# Antibody Fv variants against ribosomal protein L30e

The target was 50S ribosomal protein L30e from the TACK group of archaea. Its site combined helical surfaces, a strand and a loop, with an exposed tryptophan and several basic side chains.

Target sequence: MPELDSEIWLARKTGRVEMGIKKVRRLLVTGNEKPKLVILATNIDEDTRAELEYLAKLSGVPVLLYEAGSLQLGRALHKPFFVSAVAILDQGESSILDIVREGGGKDSEQENSTRA

Starting Fv: VH: EVQLVESGGGLVQPGGSLRLSCAASGFTFSKNSMNWVRQAPGKGLEWVGEIFPSIFSYTTHYAESVKGRFTISRDDSKNSLYLQMNSLKTEDTAVYYCARGYDYDNNAPYSLYGKAPWGQGTTVTVSS VL: DIVMTQTPLSLSVTPGQPASISCKSSQSVQYSDGSSALNWVLQKPGQSPQRLIYEESYRDSGVPDRFSGSGSGTDFTLKISRVEAEDVGVYYCMQDGTLRTFGQGTKLEIK

Predicted structure:
């Protein structure tokens, strides 16, 4: 958790992230630039979570369920507001994509898609 | 309450060395990046350098004006930040502040997250 | 190095009147989400510096809402809607997108 939180911040600081359910949905639907990873807070509305997980599966985008609520995810991004969904477009200097792959033991989007 | 207390300032001749300390309390020191900032008499603020927490392998960054002469270190077990200053020049004369940088402790109280405390400063005078 | 240029360098304001301080960066300090790595710091007479604003527009805890920050990538403004006697001091902008650099400071005085 603390290592993940610092990698989320580093991805925002040095890479490219989008935050908010509406922005993440738009990225998954339009397909113009596919996210490398989607992160969802544990307290995200269940219908919204199911929708975003489904859209991510169709697009081959891995989904990480952040093990804390939207307040903590917003704080990891150094924002003073709640954040329920994040898209990582470019990890920058972070290792966030590597940590997700190592922690999950998953090496492919196909495996992630079939189990999500 | 967050506190930062600098010490170790004094009078030193050009070419000399001095080691500054900063004692921290009231926050999780080991999960924060820390900065040194200086202010020459009658002048503005100048960033000196930054040291990152152990999760980033204690990476340091320096202003070009001090690179190669100053070294920042920390001892997380003592909640202490250090600045080793070598080959001192008269233009290094300043009040030196330590300051909290980025806070990587997401379990800390939210009121501390929005705080960026500075110490009271310690004065270094480089003069013949 | 990103150079931060402040204008004006000195400002004399009648109590109760607004004040505005500009800061320009030599390169963009904007994150991909649209916020900028731009901070405002106040040093009151005889005191240590204190941060007022971070990420362009967010006030630190305890900073009155008469202080507001705004900007666009390279051009930033600190506004004080009604200056009070306690607001005297030197205001610095500081970027922390690439290393850290301060502007030269703007001295605010009461007339």
């Amino acid at each position: 958790m603390p290592e993940l939180d610092s990698e989320i911040w580093l991805a925002r600081k040095t890479g490219r992230v989008e935050m908010g359910i509406k922005k993440v949905r738009r990225l998954l639907v339009t397909g113009n630039e596919k996210p490398k990873l989607v992160i969802l807070a544990t307290n995200i509305d269940e219908d919204t979570r199911a929708e975003l997980e489904y859209l991510a599966k169709l697009s081959g985008v891995p989904v990480l369920l952040y093990e804390a609520g939207s307040l903590q995810l917003g704080r990891a991004l150094h924002k003073p507001f709640f954040v329920s969904a994040v898209a990582i477009l470019d990890q920058g200097e972070s290792s966030i994509l590597d940590i997700v792959r190592e922690g999950g033991g998953k090496d492919s989007e196909q495996e992630n898609s079939t189990r999500a | 309450e967050v506190q930062l207390v600098e010490s170790g300032g004094g009078l030193v001749q050009p070419g000399g060395s001095l080691r500054l300390s900063c004692a921290a309390s009231g926050f999780t020191f080991s999960k924060n990046s820390m900065n040194w900032v200086r202010q020459a008499p009658g002048k503005g603020l100048e960033w000196v350098g930054e040291i990152f927490p152990s999760i980033f392998s204690y990476t340091t960054h320096y202003a070009e004006s001090v690179k190669g002469r100053f070294t920042i270190s920390r001892d997380d077990s003592k909640n202490s930040l250090y600045l080793q200053m070598n080959s001192l020049k008269t233009e290094d004369t300043a009040v030196y502040y330590c300051a909290r940088g980025y806070d990587y402790d997401n379990n800390a109280p939210y009121s501390l997250y929005g705080k960026a405390p500075w110490g009271q400063g310690t004065t270094v005078t480089v003069s013949s | 190095d990103i150079v931060m240029t402040q204008t004006p360098l000195s400002l004399s304001v009648t109590p109760g009147q607004p004040a505005s301080i500009s800061c320009k960066s030599s390169q963009s300090v904007q994150y991909s989400d649209g916020s900028s790595a731009l901070n405002w710091v106040l040093q009151k007479p005889g005191q240590s510096p204190q941060r007022l604003i971070y990420e362009e527009s967010y006030r630190d805890s305890g900073v009155p809402d008469r202080f507001s920050g705004s900007g666009s990538g390279t051009d930033f403004t600190l506004k004080i809607s009604r200056v009070e006697a306690e607001d005297v001091g030197v205001y610095y902008c500081m970027q922390d997108g690439t290393l850290r650099t301060f502007g030269q400071g703007t001295k605010l005085e009461i007339k």

All structures and binding outcomes were computed rather than measured. Binder residues are marked HC (heavy chain) or LC (light chain) and numbered sequentially along each chain.

At the start, the HC loops lay against target Asp5, Ser6, Trp9 and the stretch from Arg75 to Pro80. LC Asp33 and LC Glu55 formed salt bridges with target Arg12 and Lys79. Each round applied replacements to the incumbent, the best design up to that point.

## Round 1: HC Y104H

HC Y104H reduced predicted binding, and the starting design stayed. In CDR-H3, HC Tyr104 had rested against target Ser6 and Trp9, whereas the histidine variant could not be placed reliably. A smaller, more polar ring may have been a poorer partner for the tryptophan.

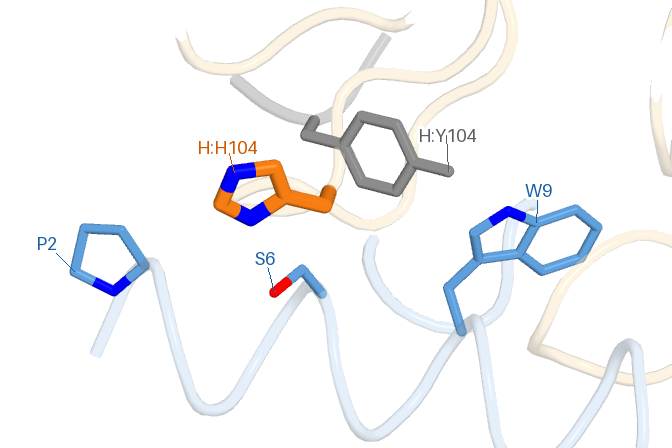
HC Y104H is overlaid on the incumbent's pose near target Ser6 and Trp9, with the old side chain gray, the new one orange and target residues blue. Throughout, dashed lines are the polar contacts of just the one model drawn; the text goes by what most predictions agree on, which may be fewer bonds.

## Round 2: HC N106F

Predicted affinity increased with HC N106F, which became the incumbent. HC Asn106 had touched and hydrogen-bonded to target Asp5. Phenylalanine lay against target Asp5, Arg75 and Ala76, with a backbone hydrogen bond to Gln72. Broader packing across the helices probably outweighed the loss of both the old hydrogen bond and the salt bridge from HC Asp103 to target Arg75.

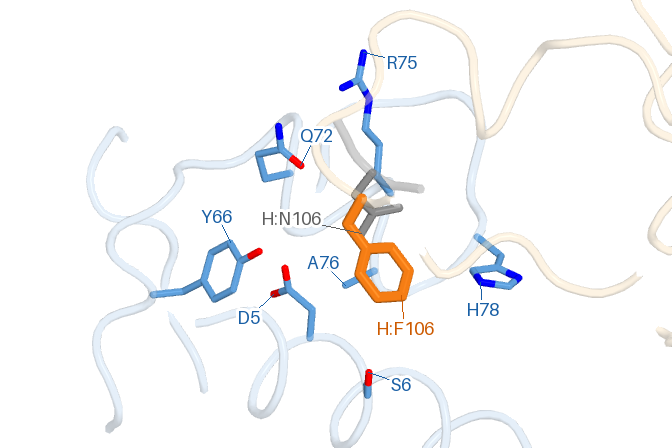
HC N106F is shown with target Asp5, Gln72, Arg75 and Ala76.

## Round 3: HC L112G/Y113K

The HC L112G/Y113K variant was expected to be a far weaker binder and was dropped. In the incumbent, HC Leu112 contacted target Arg75 and His78, while HC Tyr113 had no stable partner. No dependable pose emerged for the variant. Glycine may have removed packing and loosened CDR-H3, and lysine added positive charge near a basic surface, but their effects were not separated.

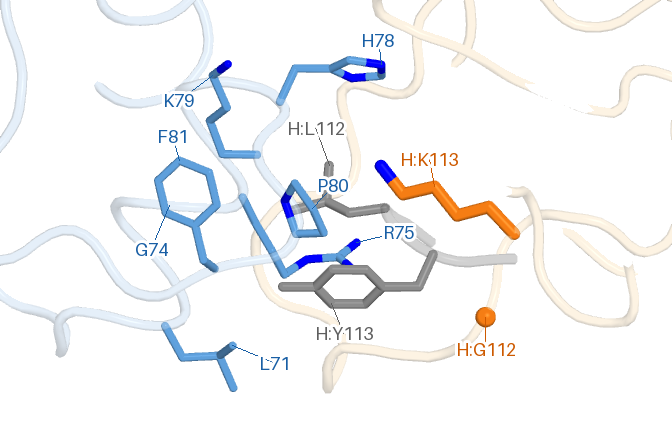
HC L112G/Y113K appears beside target Arg75, His78, Lys79 and Pro80.

## Round 4: HC A108D/L112F

Predicted binding was essentially unchanged by HC A108D/L112F, so the incumbent stayed. HC Ala108 had made a backbone hydrogen bond to target Arg75, which aspartate only grazed. HC Phe112 kept the leucine's contacts and reached target Lys79, and HC Asp103 gained a backbone hydrogen bond to target His78. Gains and losses may have cancelled.

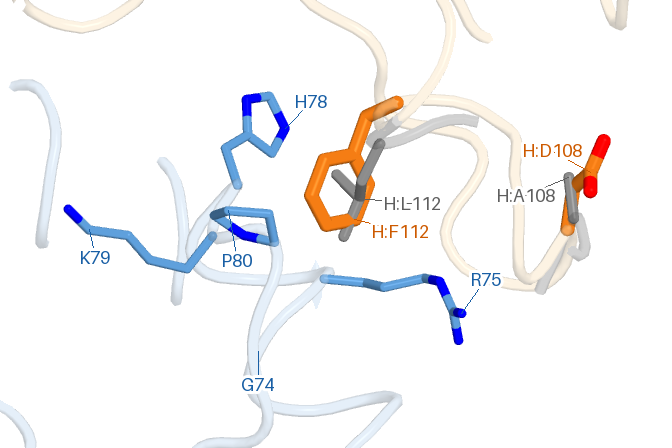
HC A108D/L112F is drawn with target Arg75, His78 and Lys79.

## Round 5: LC Y58S/L99I

LC Y58S/L99I sharply decreased predicted affinity and was not kept. LC Tyr58 in CDR-L2 had covered target Pro80 and Phe81, while LC Leu99 in CDR-L3 made no persistent contact. The variant's placement was uncertain. Loss of the ring over that nonpolar patch seemed the likelier cause, though neither replacement was tested alone.

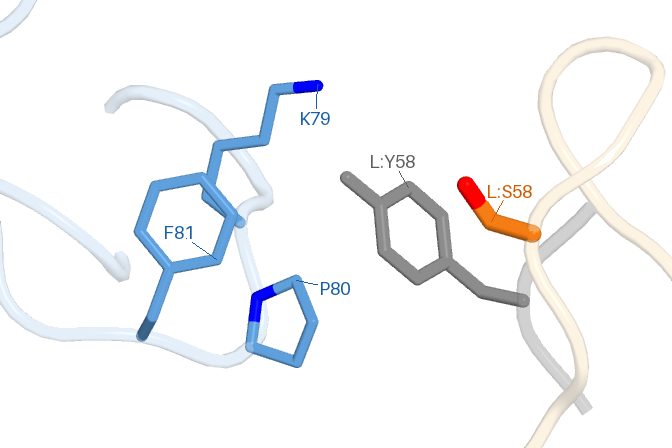
LC Y58S is overlaid on the incumbent's pose beside target Pro80 and Phe81.

## Round 6: HC L112K / LC Y58R

With HC L112K / LC Y58R, the Fv was predicted to bind much more weakly, and the incumbent stood. HC Leu112 had met target Arg75 and His78, and LC Tyr58 target Pro80 and Phe81. The variant had no well-defined pose. Both replacements put positive charge near target Arg75 or Lys79, so repulsion may have compounded poorer packing.

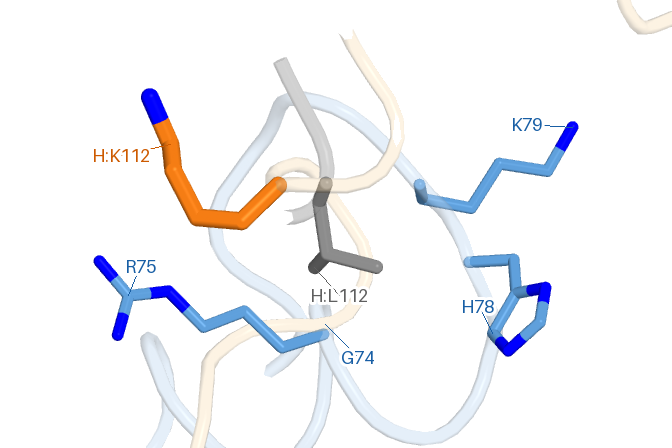
HC L112K is overlaid on the incumbent's pose near target Arg75, His78 and Lys79.

## Round 7: HC F106N/A108E

HC F106N/A108E was predicted to impair binding severely and was discarded. It removed the ring that had spanned target Asp5, Arg75 and Ala76, and put glutamate where the HC Ala108 backbone had bonded to target Arg75. New contacts could not be assigned with confidence. The reversion presumably gave up the gain of round 2, while the glutamate's share was unknown.

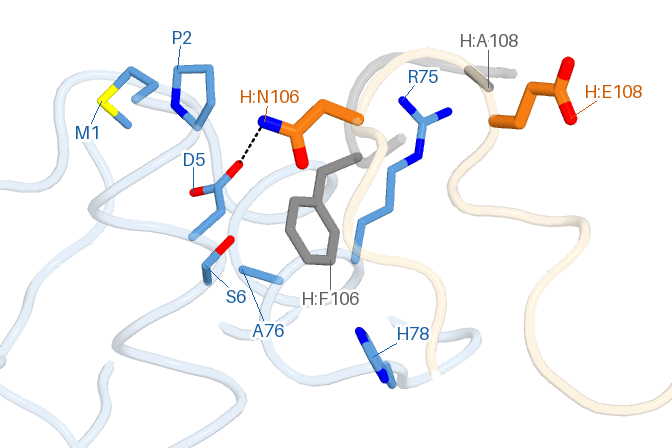
HC F106N/A108E is shown with target Asp5, Arg75 and Ala76.

## Round 8: HC S57Y / LC E55R

Predicted binding was greatly reduced by HC S57Y / LC E55R, and neither replacement was retained. HC Ser57 had no lasting contact, but LC Glu55 had paired with target Arg12 and Lys79. Reversing that charge plausibly turned attraction into repulsion. The variant lacked a trustworthy pose, however, and the bulky tyrosine could also have contributed.

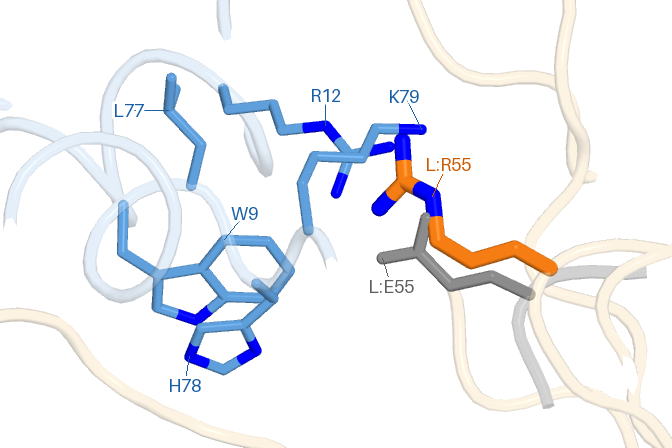
LC E55R is overlaid on the incumbent's pose near target Arg12 and Lys79.

## Round 9: HC Y104F/Y113M

The HC Y104F/Y113M variant was predicted to bind far more tightly and became the incumbent. HC Phe104 stayed against target Trp9, and HC Met113 reached target His78 where the tyrosine had been unengaged. HC Phe52 and HC Phe56 also closed onto target Trp9.

Target Lys13 gained a hydrogen bond from LC Tyr31 but lost packing with HC Tyr102 and a backbone hydrogen bond with LC Gly97. Removing the hydroxyl at HC position 104 may have favored an aromatic cluster around the tryptophan, although the gain belonged to the pair.

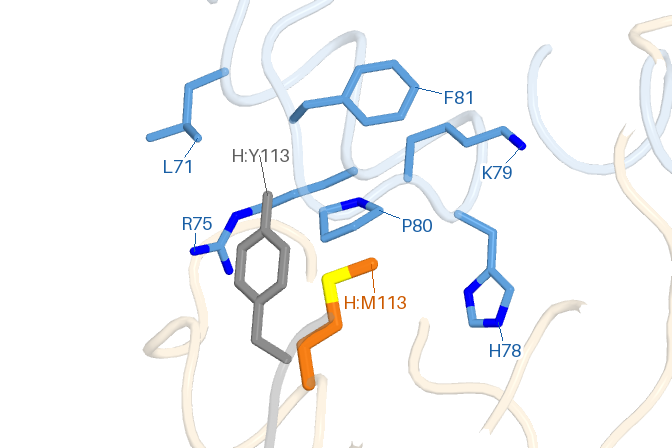
HC Y113M appears with target Arg75, His78 and Pro80.

## Round 10: HC Y110F/M113Y

HC Y110F/M113Y improved predicted binding and was carried forward. HC Tyr110 had contacted target Leu71, Arg75 and Pro80 and hydrogen-bonded to the backbone of Pro80 and Phe81. Phenylalanine kept only target Leu71. The restored HC Tyr113 traded methionine's contact with target His78 for packing against Arg75 and a hydrogen bond to its backbone.

Elsewhere, HC Ile55 reached target Ser6, HC Phe106 packed against target Gln72, and LC Glu55 hydrogen-bonded to target His78. The benefit may therefore have come from a wider resettling of the interface.

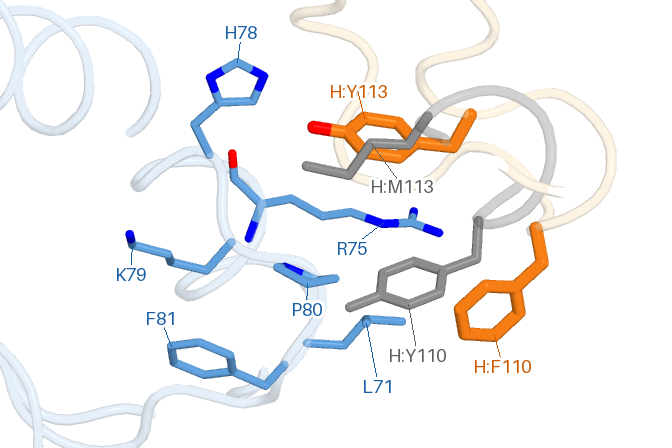
HC Y110F/M113Y is drawn with target Leu71, Arg75, His78 and Pro80.

## Round 11: HC Y113E / LC D96I

Predicted affinity decreased with HC Y113E / LC D96I, leaving the incumbent in place. Glutamate lost the tyrosine's hold on target Arg75 and found no stable partner, while LC Ile96 preserved the backbone hydrogen bond to target Lys13. HC Phe106 lost its packing with target Gln72, and target His78 lost LC Glu55 while gaining a backbone bond from HC Asp103. Negative charge alone apparently did not secure a contact on this basic surface.

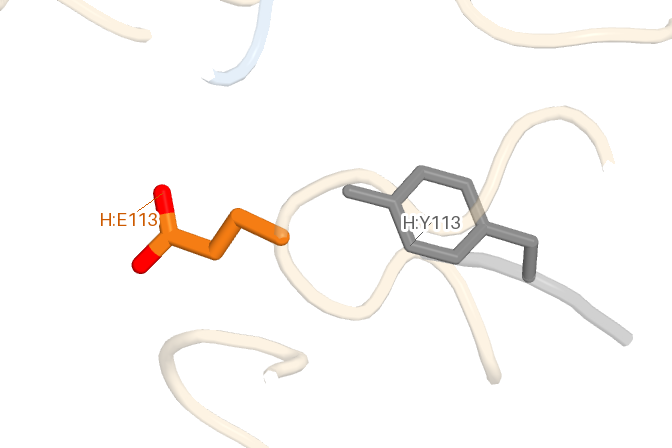
HC Y113E is shown with the incumbent overlaid on the new pose and no target residue near enough to draw.

## Round 12: HC F106Y/Y113W

HC F106Y/Y113W was expected to give a weaker binder and was set aside. HC Tyr106 retained packing with target Asp5, Arg75 and Ala76, but lost Gln72 and the backbone bond to Arg75. HC Trp113 spread over target Arg75, His78, Lys79 and Pro80 without the tyrosine's hydrogen bond. Bonds from HC Asn107 to target Gln72 and LC Glu55 to target His78 also disappeared, and the broader packing seemingly did not compensate.

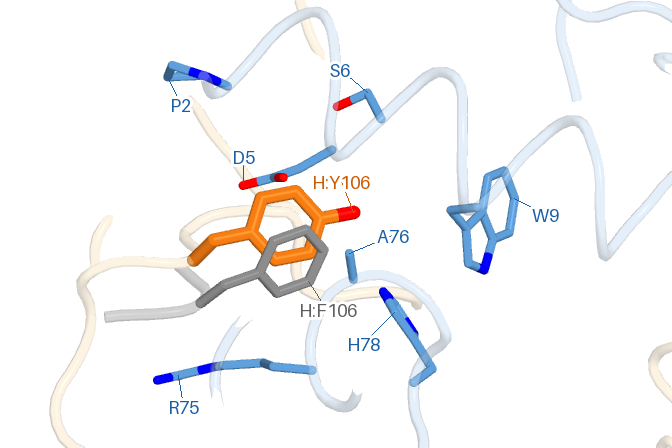
HC F106Y appears beside target Asp5, Arg75 and Ala76.

## Round 13: HC F56L / LC S32E

The pair HC F56L / LC S32E was predicted to impair binding and was not adopted. HC Phe56 in CDR-H2 had touched target Ser6, Trp9, Leu10, Arg115 and Ala116, whereas leucine reached only Trp9. LC Glu32 gained a salt bridge to target Arg16, but lost serine's hydrogen bond to the Val17 backbone and approached the like-charged Glu18.

These costs probably outweighed the gains, which included a backbone bond from LC Asp33 to target Lys23 and a salt bridge from LC Asp96 to target Lys13.

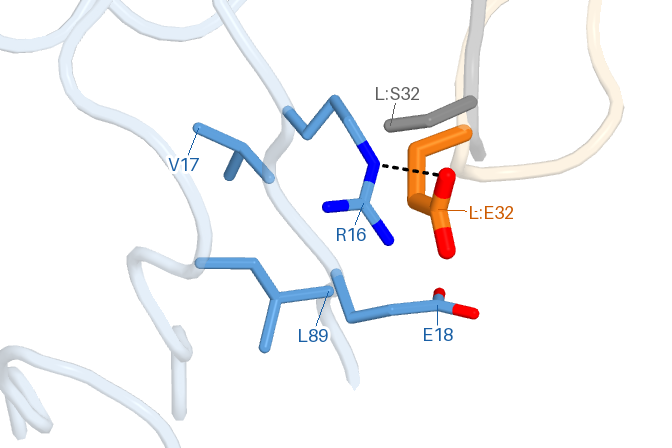
LC S32E is shown with target Arg16, Val17, Glu18 and Leu89.

## Round 14: HC S57H / LC Y54S

HC S57H / LC Y54S lowered predicted affinity, so the incumbent remained. Neither side chain at HC position 57 engaged the target consistently. The framework residue LC Tyr54 had leaned on target His78; serine did not, and neighboring LC Glu55 lost its packing there too. Uncovering the target histidine was the likelier explanation, though it was not isolated.

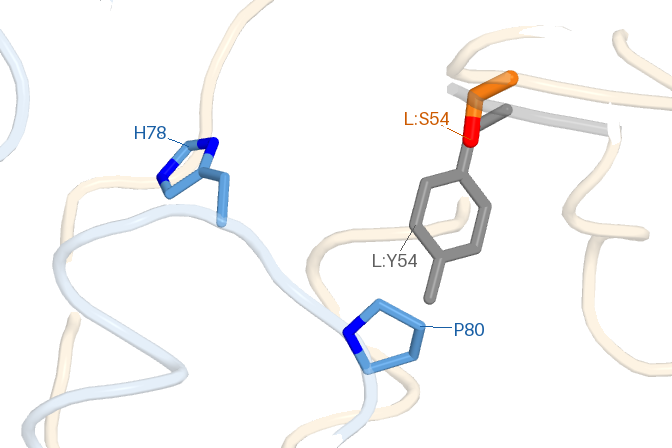
LC Y54S is drawn beside target His78 and Pro80.

## Round 15: LC Y31R

The LC Y31R variant was predicted to bind more weakly and was dropped. LC Tyr31 in CDR-L1 had lain along target Arg12 and Lys13 and hydrogen-bonded to the lysine. Arginine still touched target Arg12 and bonded to the Lys13 backbone, but its positive charge sat close to both side chains, suggesting repulsion.

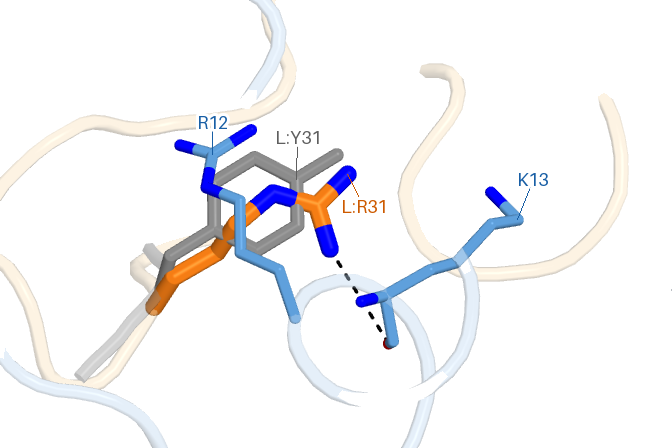
LC Y31R appears with target Arg12 and Lys13.

## Round 16: HC F106Y

On its own, HC F106Y reduced predicted binding and was not kept. Tyrosine preserved the phenylalanine's contacts except with target Gln72. HC Asn107 also lost its bond to that glutamine, and HC Tyr113 left target Arg75, although HC Asp103 and HC Phe104 gained contacts with target His78. The added hydroxyl apparently shifted CDR-H3, so the loss in round 12 could not be assigned to HC Trp113.

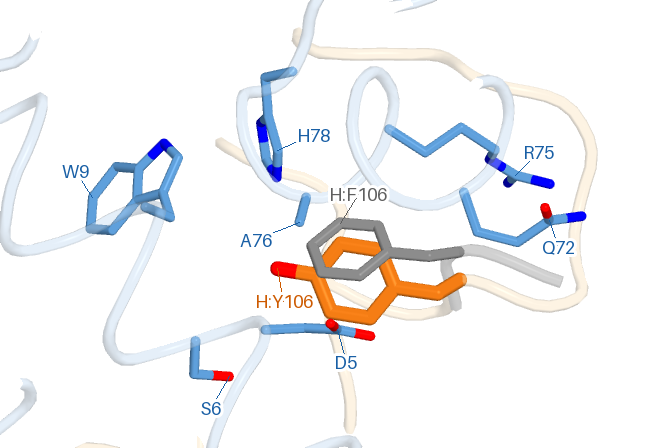
HC F106Y is shown with target Asp5, Gln72, Arg75 and Ala76.

## Final design: HC Y104F/N106F/Y110F

The best design came from round 10 and differed from the start by HC Y104F/N106F/Y110F, all in CDR-H3. It was predicted to bind far more tightly than the starting Fv, with a confidently modelled interface.

Final Fv: VH: EVQLVESGGGLVQPGGSLRLSCAASGFTFSKNSMNWVRQAPGKGLEWVGEIFPSIFSYTTHYAESVKGRFTISRDDSKNSLYLQMNSLKTEDTAVYYCARGYDFDFNAPFSLYGKAPWGQGTTVTVSS VL: DIVMTQTPLSLSVTPGQPASISCKSSQSVQYSDGSSALNWVLQKPGQSPQRLIYEESYRDSGVPDRFSGSGSGTDFTLKISRVEAEDVGVYYCMQDGTLRTFGQGTKLEIK

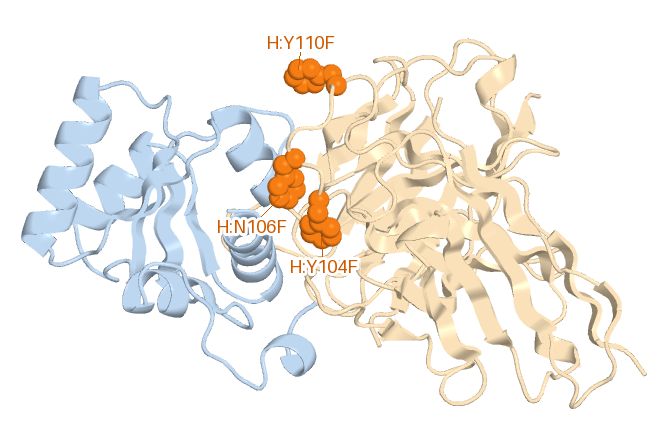
The final complex is shown with the target pale blue, the binder pale orange and the HC Y104F/N106F/Y110F side chains as orange spheres.

## What the predictions favored

On the HC side, the predictions favored nonpolar aromatic rings against the target's helices. The clearest case was HC Phe106, across target Asp5, Gln72, Arg75 and Ala76, which outranked both asparagine and tyrosine in single replacements. HC Phe52, Phe56, Tyr102 and Phe104 surrounded target Trp9. HC Phe110 met target Leu71, while HC Tyr113 and the HC Ala108 backbone held target Arg75. Support for HC Phe104 and Phe110 came only from paired replacements.

On the LC side, the favored design kept acidic LC Asp33 and Glu55 against target Arg12 and Lys79, and small, neutral LC Ser32 at the target Val17 backbone. LC Tyr31, Tyr54 and Tyr58 covered target Lys13, His78 and Pro80, respectively.

The predictions argued against adding positive charge near target Arg12, Lys13, Arg75 or Lys79, and against shrinking the rings at HC positions 56, 104 and 106 or LC positions 54 and 58, though much of that evidence was also paired. Added acidic residues never appeared in an improved variant, so the favored course was to preserve the existing salt bridges and refine the aromatic packing beside them.